Nanobody mutations against pig triokinase/FMN cyclase

A tyrosine near the end of a helix is the only aromatic residue in this site on pig triokinase/FMN cyclase (TKFC). Around it lie leucine-bearing helices, glycine-rich loops and scattered charges. The binder is a nanobody of 119 residues. All structures and outcomes here are computed rather than measured, with a model scoring each interface.

Target sequence: KQMVRVLERVCTTLLGLEDQLNALDRAAGDGDCGTTHSRAARAIQGWLKESPPPASPAQLLSKLSLLLLEKMGGSSGALYGLFLTAAAQPLKAKTDLAAWSAAMDAGLEAMQKYGKAAPGDRTMLDSLWAAGQELQAWKSPGANLLPVLTKALLENAEAAAEATKNMEAGAGRASYISSARLDQPDPGAVAAAAILRAILE

Starting nanobody: QLQLVESGGGLVQPGGSLRLSCEASGFTFSDYAMGWYRQAPGKQRELVAWIYSEGYTSYADSVKGRFTISRDNAKNTVYLQMNSLRPEDTAIYYCAAFGYQFGSSKDYWGKGTPVTVSS

A model of the two together, with the target as the first chain:
């Protein structure tokens, strides 16, 4: 099914990035960002072998949230879980593009409020925020504009991930490193952008 | 720093109820997602229920409709109300805390409280 193919593409993407994300994480963290995302990918793959994913987007995001909390663990698992739980709410009634934009906004709001971070703080939020801004601008595009929207959204998210290399750490473990730039992108932002590309390509 | 102490476990008959409590000691309880896991003998630990600070909750399919998770941030306590208990609910129940702020460094686990559902 198409949803299974998307989820498998996300998993394959994360497994392929494991070494790169770990290397980026060593600049300001524990060096395990890639390992943590690979653990999530393997949990999703195992789940898909046992069950088809729910057809309802709200149920799907809720199930993914539970799976990441259980199997990915740590602050990354809790943050993704928080995002997905909040994002599922606007999708309960409607699943059009405006509802997906509202879902993105709800997830971002929850991460900012409870994760106590903002765009510019050098986190995965930087990539997701950039994607959300593009999605908001294109809530009601004509059908012939969807490929242009998708390209712009992905380019914006990827550029925001790259731009984190110039940011001072405003949150997270990196905030204890000197105020000099780290000169490498944030691994969480890179992972988030890669997940978005896997979903939308 | 953060410690989690579970209580309220015990022996109960099928169909009965128990209320588990998990008291946290530490200064930022509200910054953690809280959950209950369980481990039956010879089995892997599994997630039972999970709650964020604004009452967002998730439940394993096996307990939906029977178990309710709640939290009281003023008391630094998370609860699991377990109704309509079955023998397959027999396990050691663990409280867990996962930080959901960016930069949270550690997960915390309690020592567990045993629950036995038996005639």
């Amino acid at each position: 099914k198409q949803m299974v193919r998307v989820l498998e593409r996300v998993c394959t993407t994360l497994l392929g990035l494991e070494d790169q994300l770990n290397a980026l994480d060593r600049a300001a963290g524990d060096g395990d960002c890639g390992t943590t995302h690979s653990r999530a990918a393997r949990a999703i793959q195992g789940w898909l072998k046992e069950s088809p994913p729910p057809a309802s987007p709200a149920q799907l995001l809720s199930k993914l949230s539970l799976l990441l909390l259980e199997k990915m663990g740590g602050s990354s698992g809790a943050l993704y879980g928080l995002f997905l739980t909040a994002a599922a709410q606007p999708l309960k009634a409607k699943t059009d593009l405006a509802a997906w934009s509202a879902a993105m906004d709800a997830g971002l709001e929850a991460m900012q409020k409870y994760g106590k971070a903002a765009p510019g703080d050098r986190t995965m939020l930087d990539s997701l925020w950039a994607a959300g801004q593009e999605l908001q601008a294109w809530k009601s595009p004509g059908a012939n504009l969807l490929p242009v929207l998708t390209k712009a959204l992905l380019e914006n998210a990827e550029a925001a991930a790259e731009a984190t290399k110039n940011m001072e750490a405003g949150a997270g473990r990196a905030s204890y490193i000197s105020s000099a730039r780290l000169d490498q992108p944030d691994p969480g932002a890179v992972a988030a952008a890669a997940i978005l590309r896997a979903i939308l390509e | 720093q953060l410690q989690l102490v579970e209580s309220g476990g015990g022996l109960v008959q099928p169909g009965g109820s128990l209320r588990l409590s998990c008291e946290a000691s530490g200064f930022t309880f509200s910054d953690y997602a809280m959950g209950w896991y369980r481990q039956a003998p010879g089995k892997q630990r599994e997630l039972v229920a999970w709650i964020y600070s604004e009452g967002y909750t998730s439940y394993a399919d096996s307990v939906k409709g029977r178990f309710t998770i709640s939290r009281d941030n003023a008391k630094n306590t998370v609860y699991l109300q377990m109704n309509s208990l079955r023998p397959e609910d027999t396990a050691i129940y663990y409280c867990a805390a996962f930080g959901y702020q960016f930069g949270s460094s550690k997960d915390y686990w309690g020592k567990g409280t045993p629950v036995t559902v038996s005639s």

Numbering runs sequentially along each chain and follows no antibody scheme. Each round compares one mutation with the baseline, the best design so far.

Round 1. Q: What comes of changing F to N at position 98, in the binder's CDR3? A: The variant is level with the baseline by the score. F98 only grazes target A78, whereas N98 rests against target G74 and hydrogen bonds to its backbone. An amide suits exposed backbone, but other contacts go, including the hydrogen bond from binder E54 to target Y114. The changes may cancel, and F98 stays.

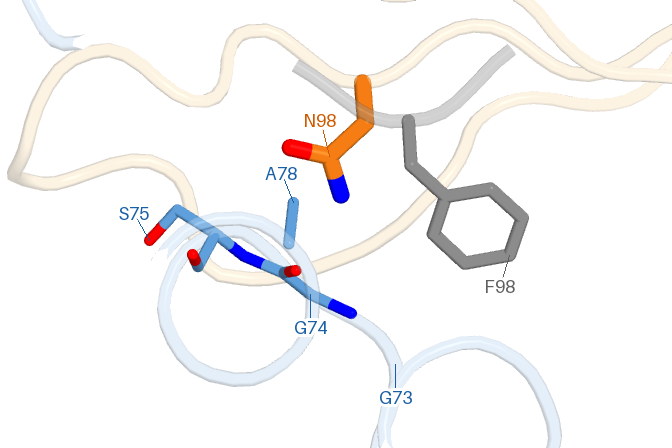
F to N at position 98, with the old side chain in gray, the new one in orange, and target G73, G74, S75 and A78 in blue. Only one of the repeated predictions is pictured each time, with dashes for its possible hydrogen bonds; the text counts only contacts that most of the models share.

Round 2. Q: How does D to G at position 107, also in CDR3, fare? A: By the model, binding is about as likely as before. D107 hydrogen bonds to the backbone of target G74, while glycine makes no lasting contact. The pose shifts, and binder W50 gains packing against target L66, G81 and T85, which may offset the loss. The baseline stands.

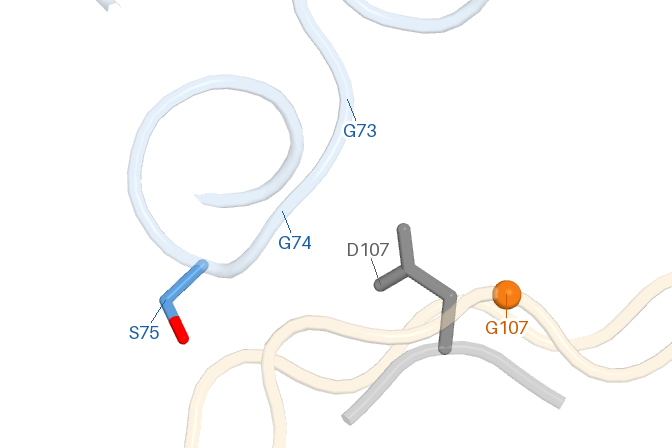
D to G at position 107, beside target G73, G74 and S75.

Round 3. Q: What does F to G at position 98 do? A: It leaves the score much the same. The ring's faint touch on target A78 disappears, and glycine forms no stable contact in its place. This suggests that the large side chain contributes little to the interface. The mutation is not kept.

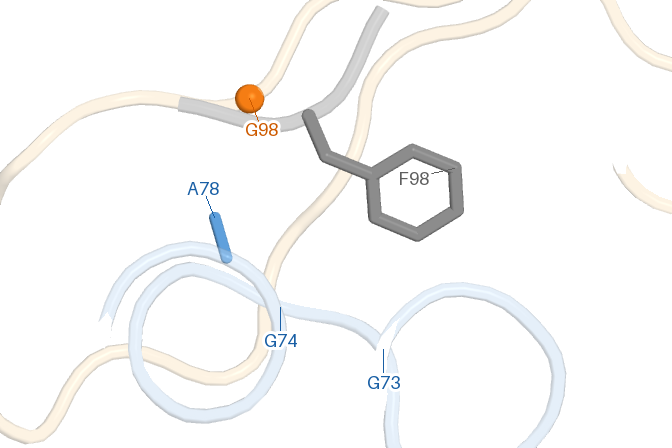
F to G at position 98, with target G73, G74 and A78.

Round 4. Q: And F to T at position 98? A: This variant is superior by the score and becomes the baseline. Like phenylalanine, threonine only brushes target A78, and it adds a light touch on target G74, so the contacts do not explain the gain. Since glycine and asparagine make no difference, smaller size or polarity alone seems insufficient. Threonine's branched shape may help support the base of CDR3.

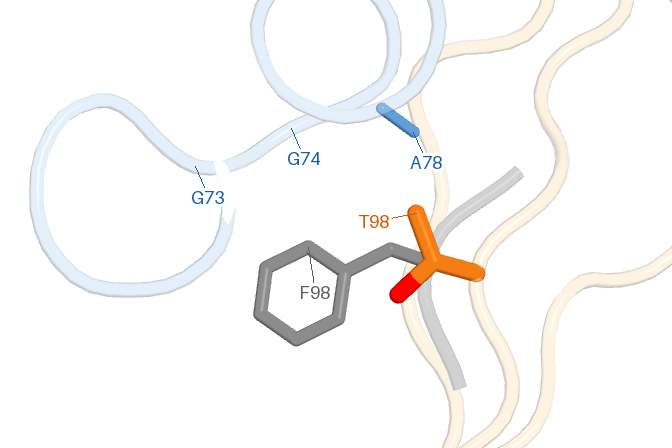
F to T at position 98, with target G73, G74 and A78.

Round 5. Q: What follows from Q to A at position 101, in CDR3? A: The model finds binding neither more nor less likely. Q101 lies against target G115 and K116, while the shorter alanine just reaches target S75, Y114 and G115. Elsewhere, binder Y52 changes hydrogen-bond partners. The long glutamine side chain appears dispensable, but the baseline does not change.

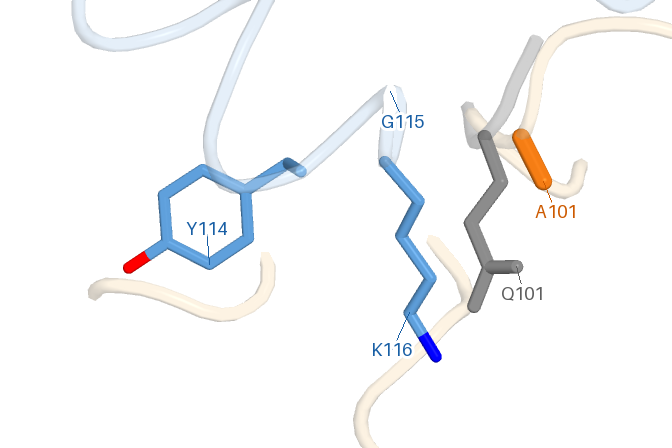
Q to A at position 101, near target Y114, G115 and K116.

Round 6. Q: How does S to Y at position 53, in CDR2, compare? A: The two designs are about equal by the score. Serine scarcely meets target Y114, whereas tyrosine packs against it, and binder E54 gains a salt bridge to target K113. Binder Y100, however, loses its packing on target L82. There seems to be room for a ring but no net benefit, so S53 remains.

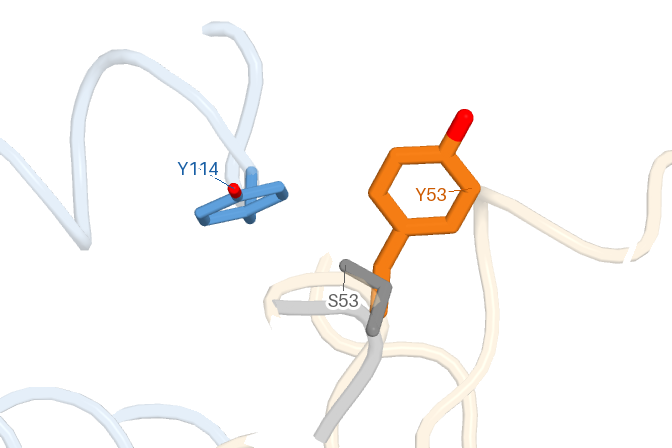
S to Y at position 53, next to target Y114.

Round 7. Q: What is the effect of Q to P at position 101? A: The variant is far more likely to bind, by the model, and P101 joins T98 in the baseline. Where glutamine lies against target G115 and K116, proline keeps K116 and reaches target L79, a good match for its nonpolar ring. Framework residues Y37 and Q44 of the binder also gain hydrogen bonds, to the target's L69 backbone and K71 respectively. Alanine brings no such improvement, so proline's ring, through packing or by stiffening the loop, probably matters more than the removal of glutamine.

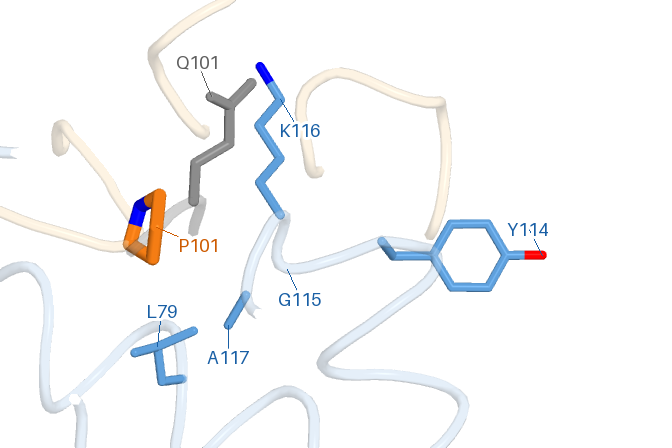
Q to P at position 101, among target L79, Y114, G115, K116 and A117.

Round 8. Q: What happens with S to K at position 53? A: The result is inferior by the score and is set aside. In the current baseline, S53 hydrogen bonds to target K116. Lysine instead lies against K116, bringing positive charges together, and that target residue loses its salt bridge with binder D31 and its hydrogen bond to the backbone of binder S30. It gains a salt bridge with binder E54, apparently not enough to compensate. As bulky tyrosine is tolerated here, albeit on an earlier baseline, charge is a likelier cause than size.

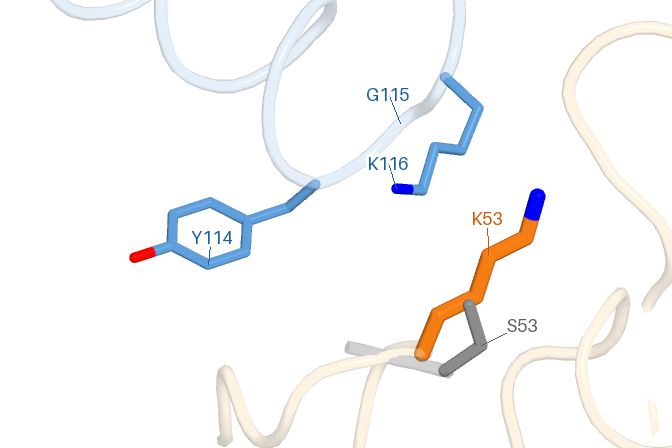
S to K at position 53, with target Y114, G115 and K116.

Round 9. Q: Where does W to F at position 50, in CDR2, rank? A: By the score it is superior, and F50 is carried forward. Tryptophan packs against target L69, and phenylalanine against both L69 and A78. The smaller ring may fit this nonpolar patch between helices more closely. The gain comes even though binder E46 now sits near the like charge of target E70, and the backbone of binder G99 loses its hydrogen bond to target S75.

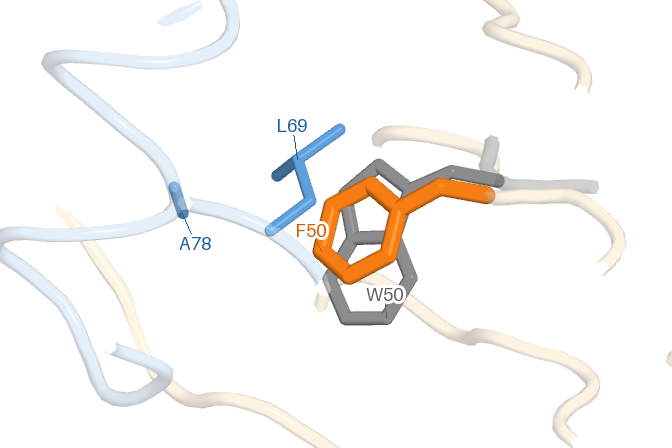
W to F at position 50, with target L69 and A78.

Round 10. Q: What comes of G to H at position 103, in CDR3? A: The modelled likelihood of binding hardly moves. Glycine only skims target S75 and R173, while histidine hydrogen bonds to target D25 and D32 and leans on target C33. Histidine is a reasonable partner for acidic groups, but the cost of taking them out of water, or of losing glycine's flexibility, may cancel the benefit. G103 stays.

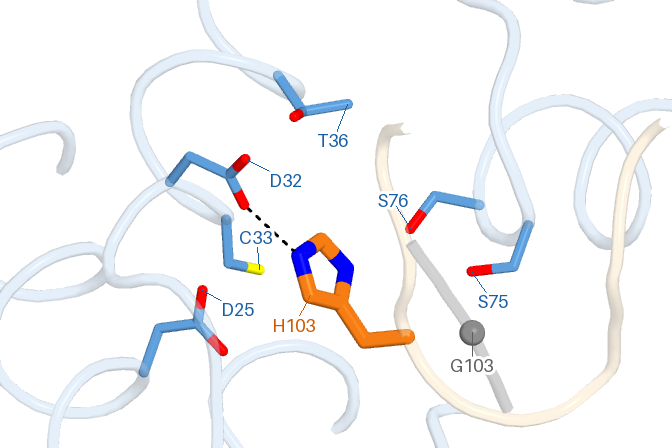
G to H at position 103, with the old binder laid onto the new pose, near target D25, D32, C33 and S75.

Round 11. Q: How does G to S at position 99, in CDR3, turn out? A: It roughly ties with the baseline by the score and is not adopted. Glycine has only glancing contact with target G74 and S75. Serine hydrogen bonds to target R173 and, through its backbone, to S75. Meanwhile some packing is lost, including that of binder L47 on target L66, so the new polar contacts may amount to an even trade.

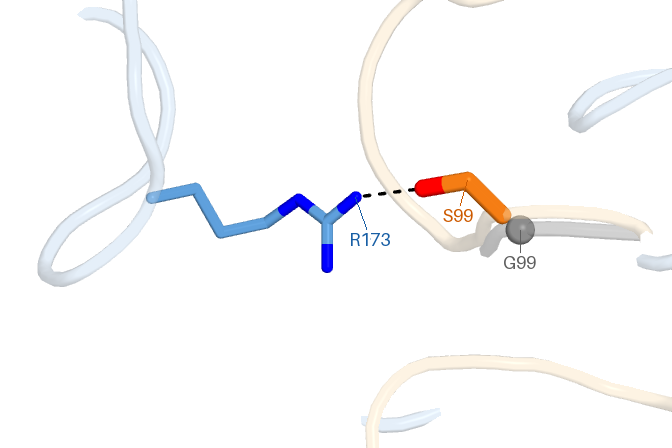
G to S at position 99, beside target R173.

Round 12. Q: What does Y to E at position 52, in CDR2, do? A: It makes the nanobody far less likely to bind, by the model. Y52 packs against target A78 and L82 and hydrogen bonds to their backbone. Glutamate retains only the packing on L82, and binder Y56 loses its packing on target L82 and Y114. A charged group is probably a poor substitute for an aromatic ring on this largely nonpolar helix. The baseline keeps Y52.

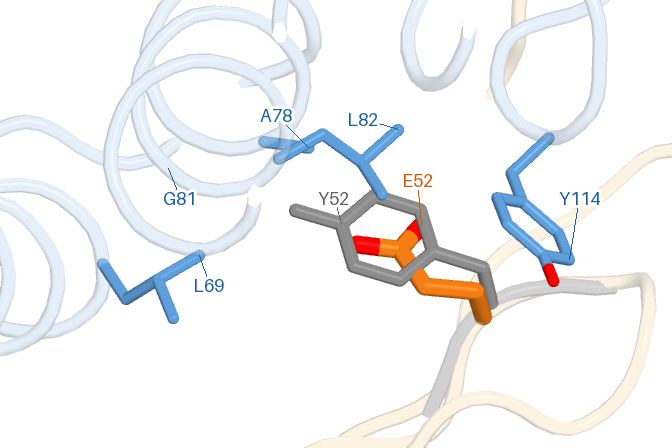
Y to E at position 52, among target L69, A78, G81, L82 and Y114.

Round 13. Q: What follows from F to N at position 102, in CDR3? A: The variant is neither superior nor inferior by the score. F102 spreads across the target's loop residues D121, T123, G170, A171 and G172, and asparagine keeps only A171. New hydrogen bonds, from binder Y32 to target R173 and from the binder's P101 backbone to target S75, may compensate, or the ring may matter less than its contacts suggest. F102 is retained.

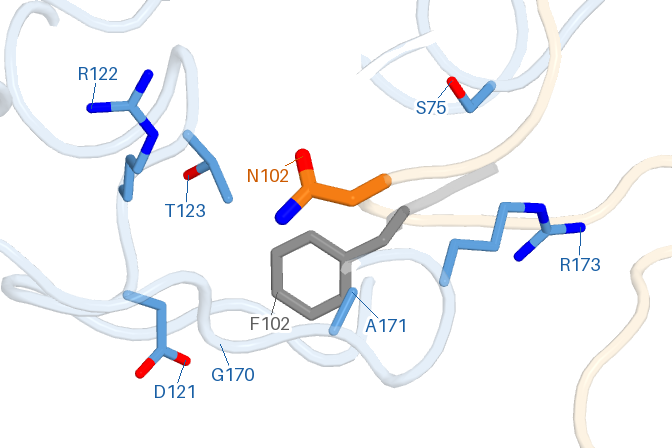
F to N at position 102, with target D121, T123, G170, A171 and R173.

Round 14. Q: How does F to K at position 50 fare? A: It is far inferior by the score, and F50 stays. Phenylalanine rests on target L69 and A78, but with lysine the model cannot place the binder reliably, so no new contacts can be described. A plausible reading is that this nonpolar patch accepts either aromatic ring but resists a buried charge.

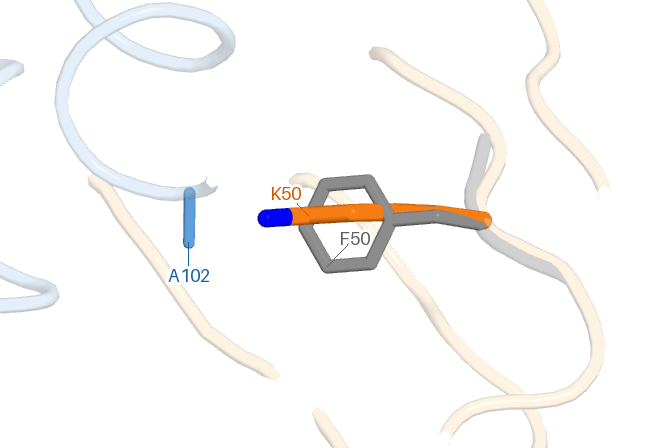
F to K at position 50, with the old binder laid onto the new pose and target A102 drawn.

The best design of the series combines W to F at position 50, F to T at position 98 and Q to P at position 101. It is far superior to the start by the score, and its interface is predicted with confidence.

Final nanobody: QLQLVESGGGLVQPGGSLRLSCEASGFTFSDYAMGWYRQAPGKQRELVAFIYSEGYTSYADSVKGRFTISRDNAKNTVYLQMNSLRPEDTAIYYCAATGYPFGSSKDYWGKGTPVTVSS

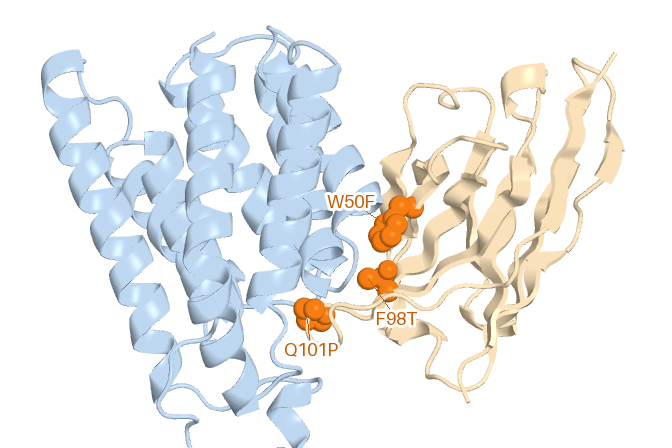
The whole final complex, with the target in pale blue, the binder in pale orange and the side chains that differ from the start as orange spheres.

What this target wants, according to the predictions, is aromatic cover for its nonpolar helical surface. Binder F50 meets target L69 and A78, and is favored over tryptophan. Binder Y52 combines packing with backbone hydrogen bonds at target A78 and L82. In CDR3, the predictions favor proline at 101, against target L79 and K116, and threonine at 98, which in the final complex rests on target G74.

Other contacts surround this core, though no round tests them. Binder Y56 lies on target L82, T85 and Y114, binder Y100 hydrogen bonds to the backbone of target Y114, and binder L47 covers target L66, L69 and E70. Binder D31 and D61 form salt bridges with target K116 and K63 respectively.

The predictions disfavor replacing the rings at binder positions 50 and 52 with charged side chains, and placing lysine at 53 beside target K116. Binder positions 99, 102, 103 and 107 tolerate the substitutions tried, and extra hydrogen bonds alone do not reliably improve predicted binding.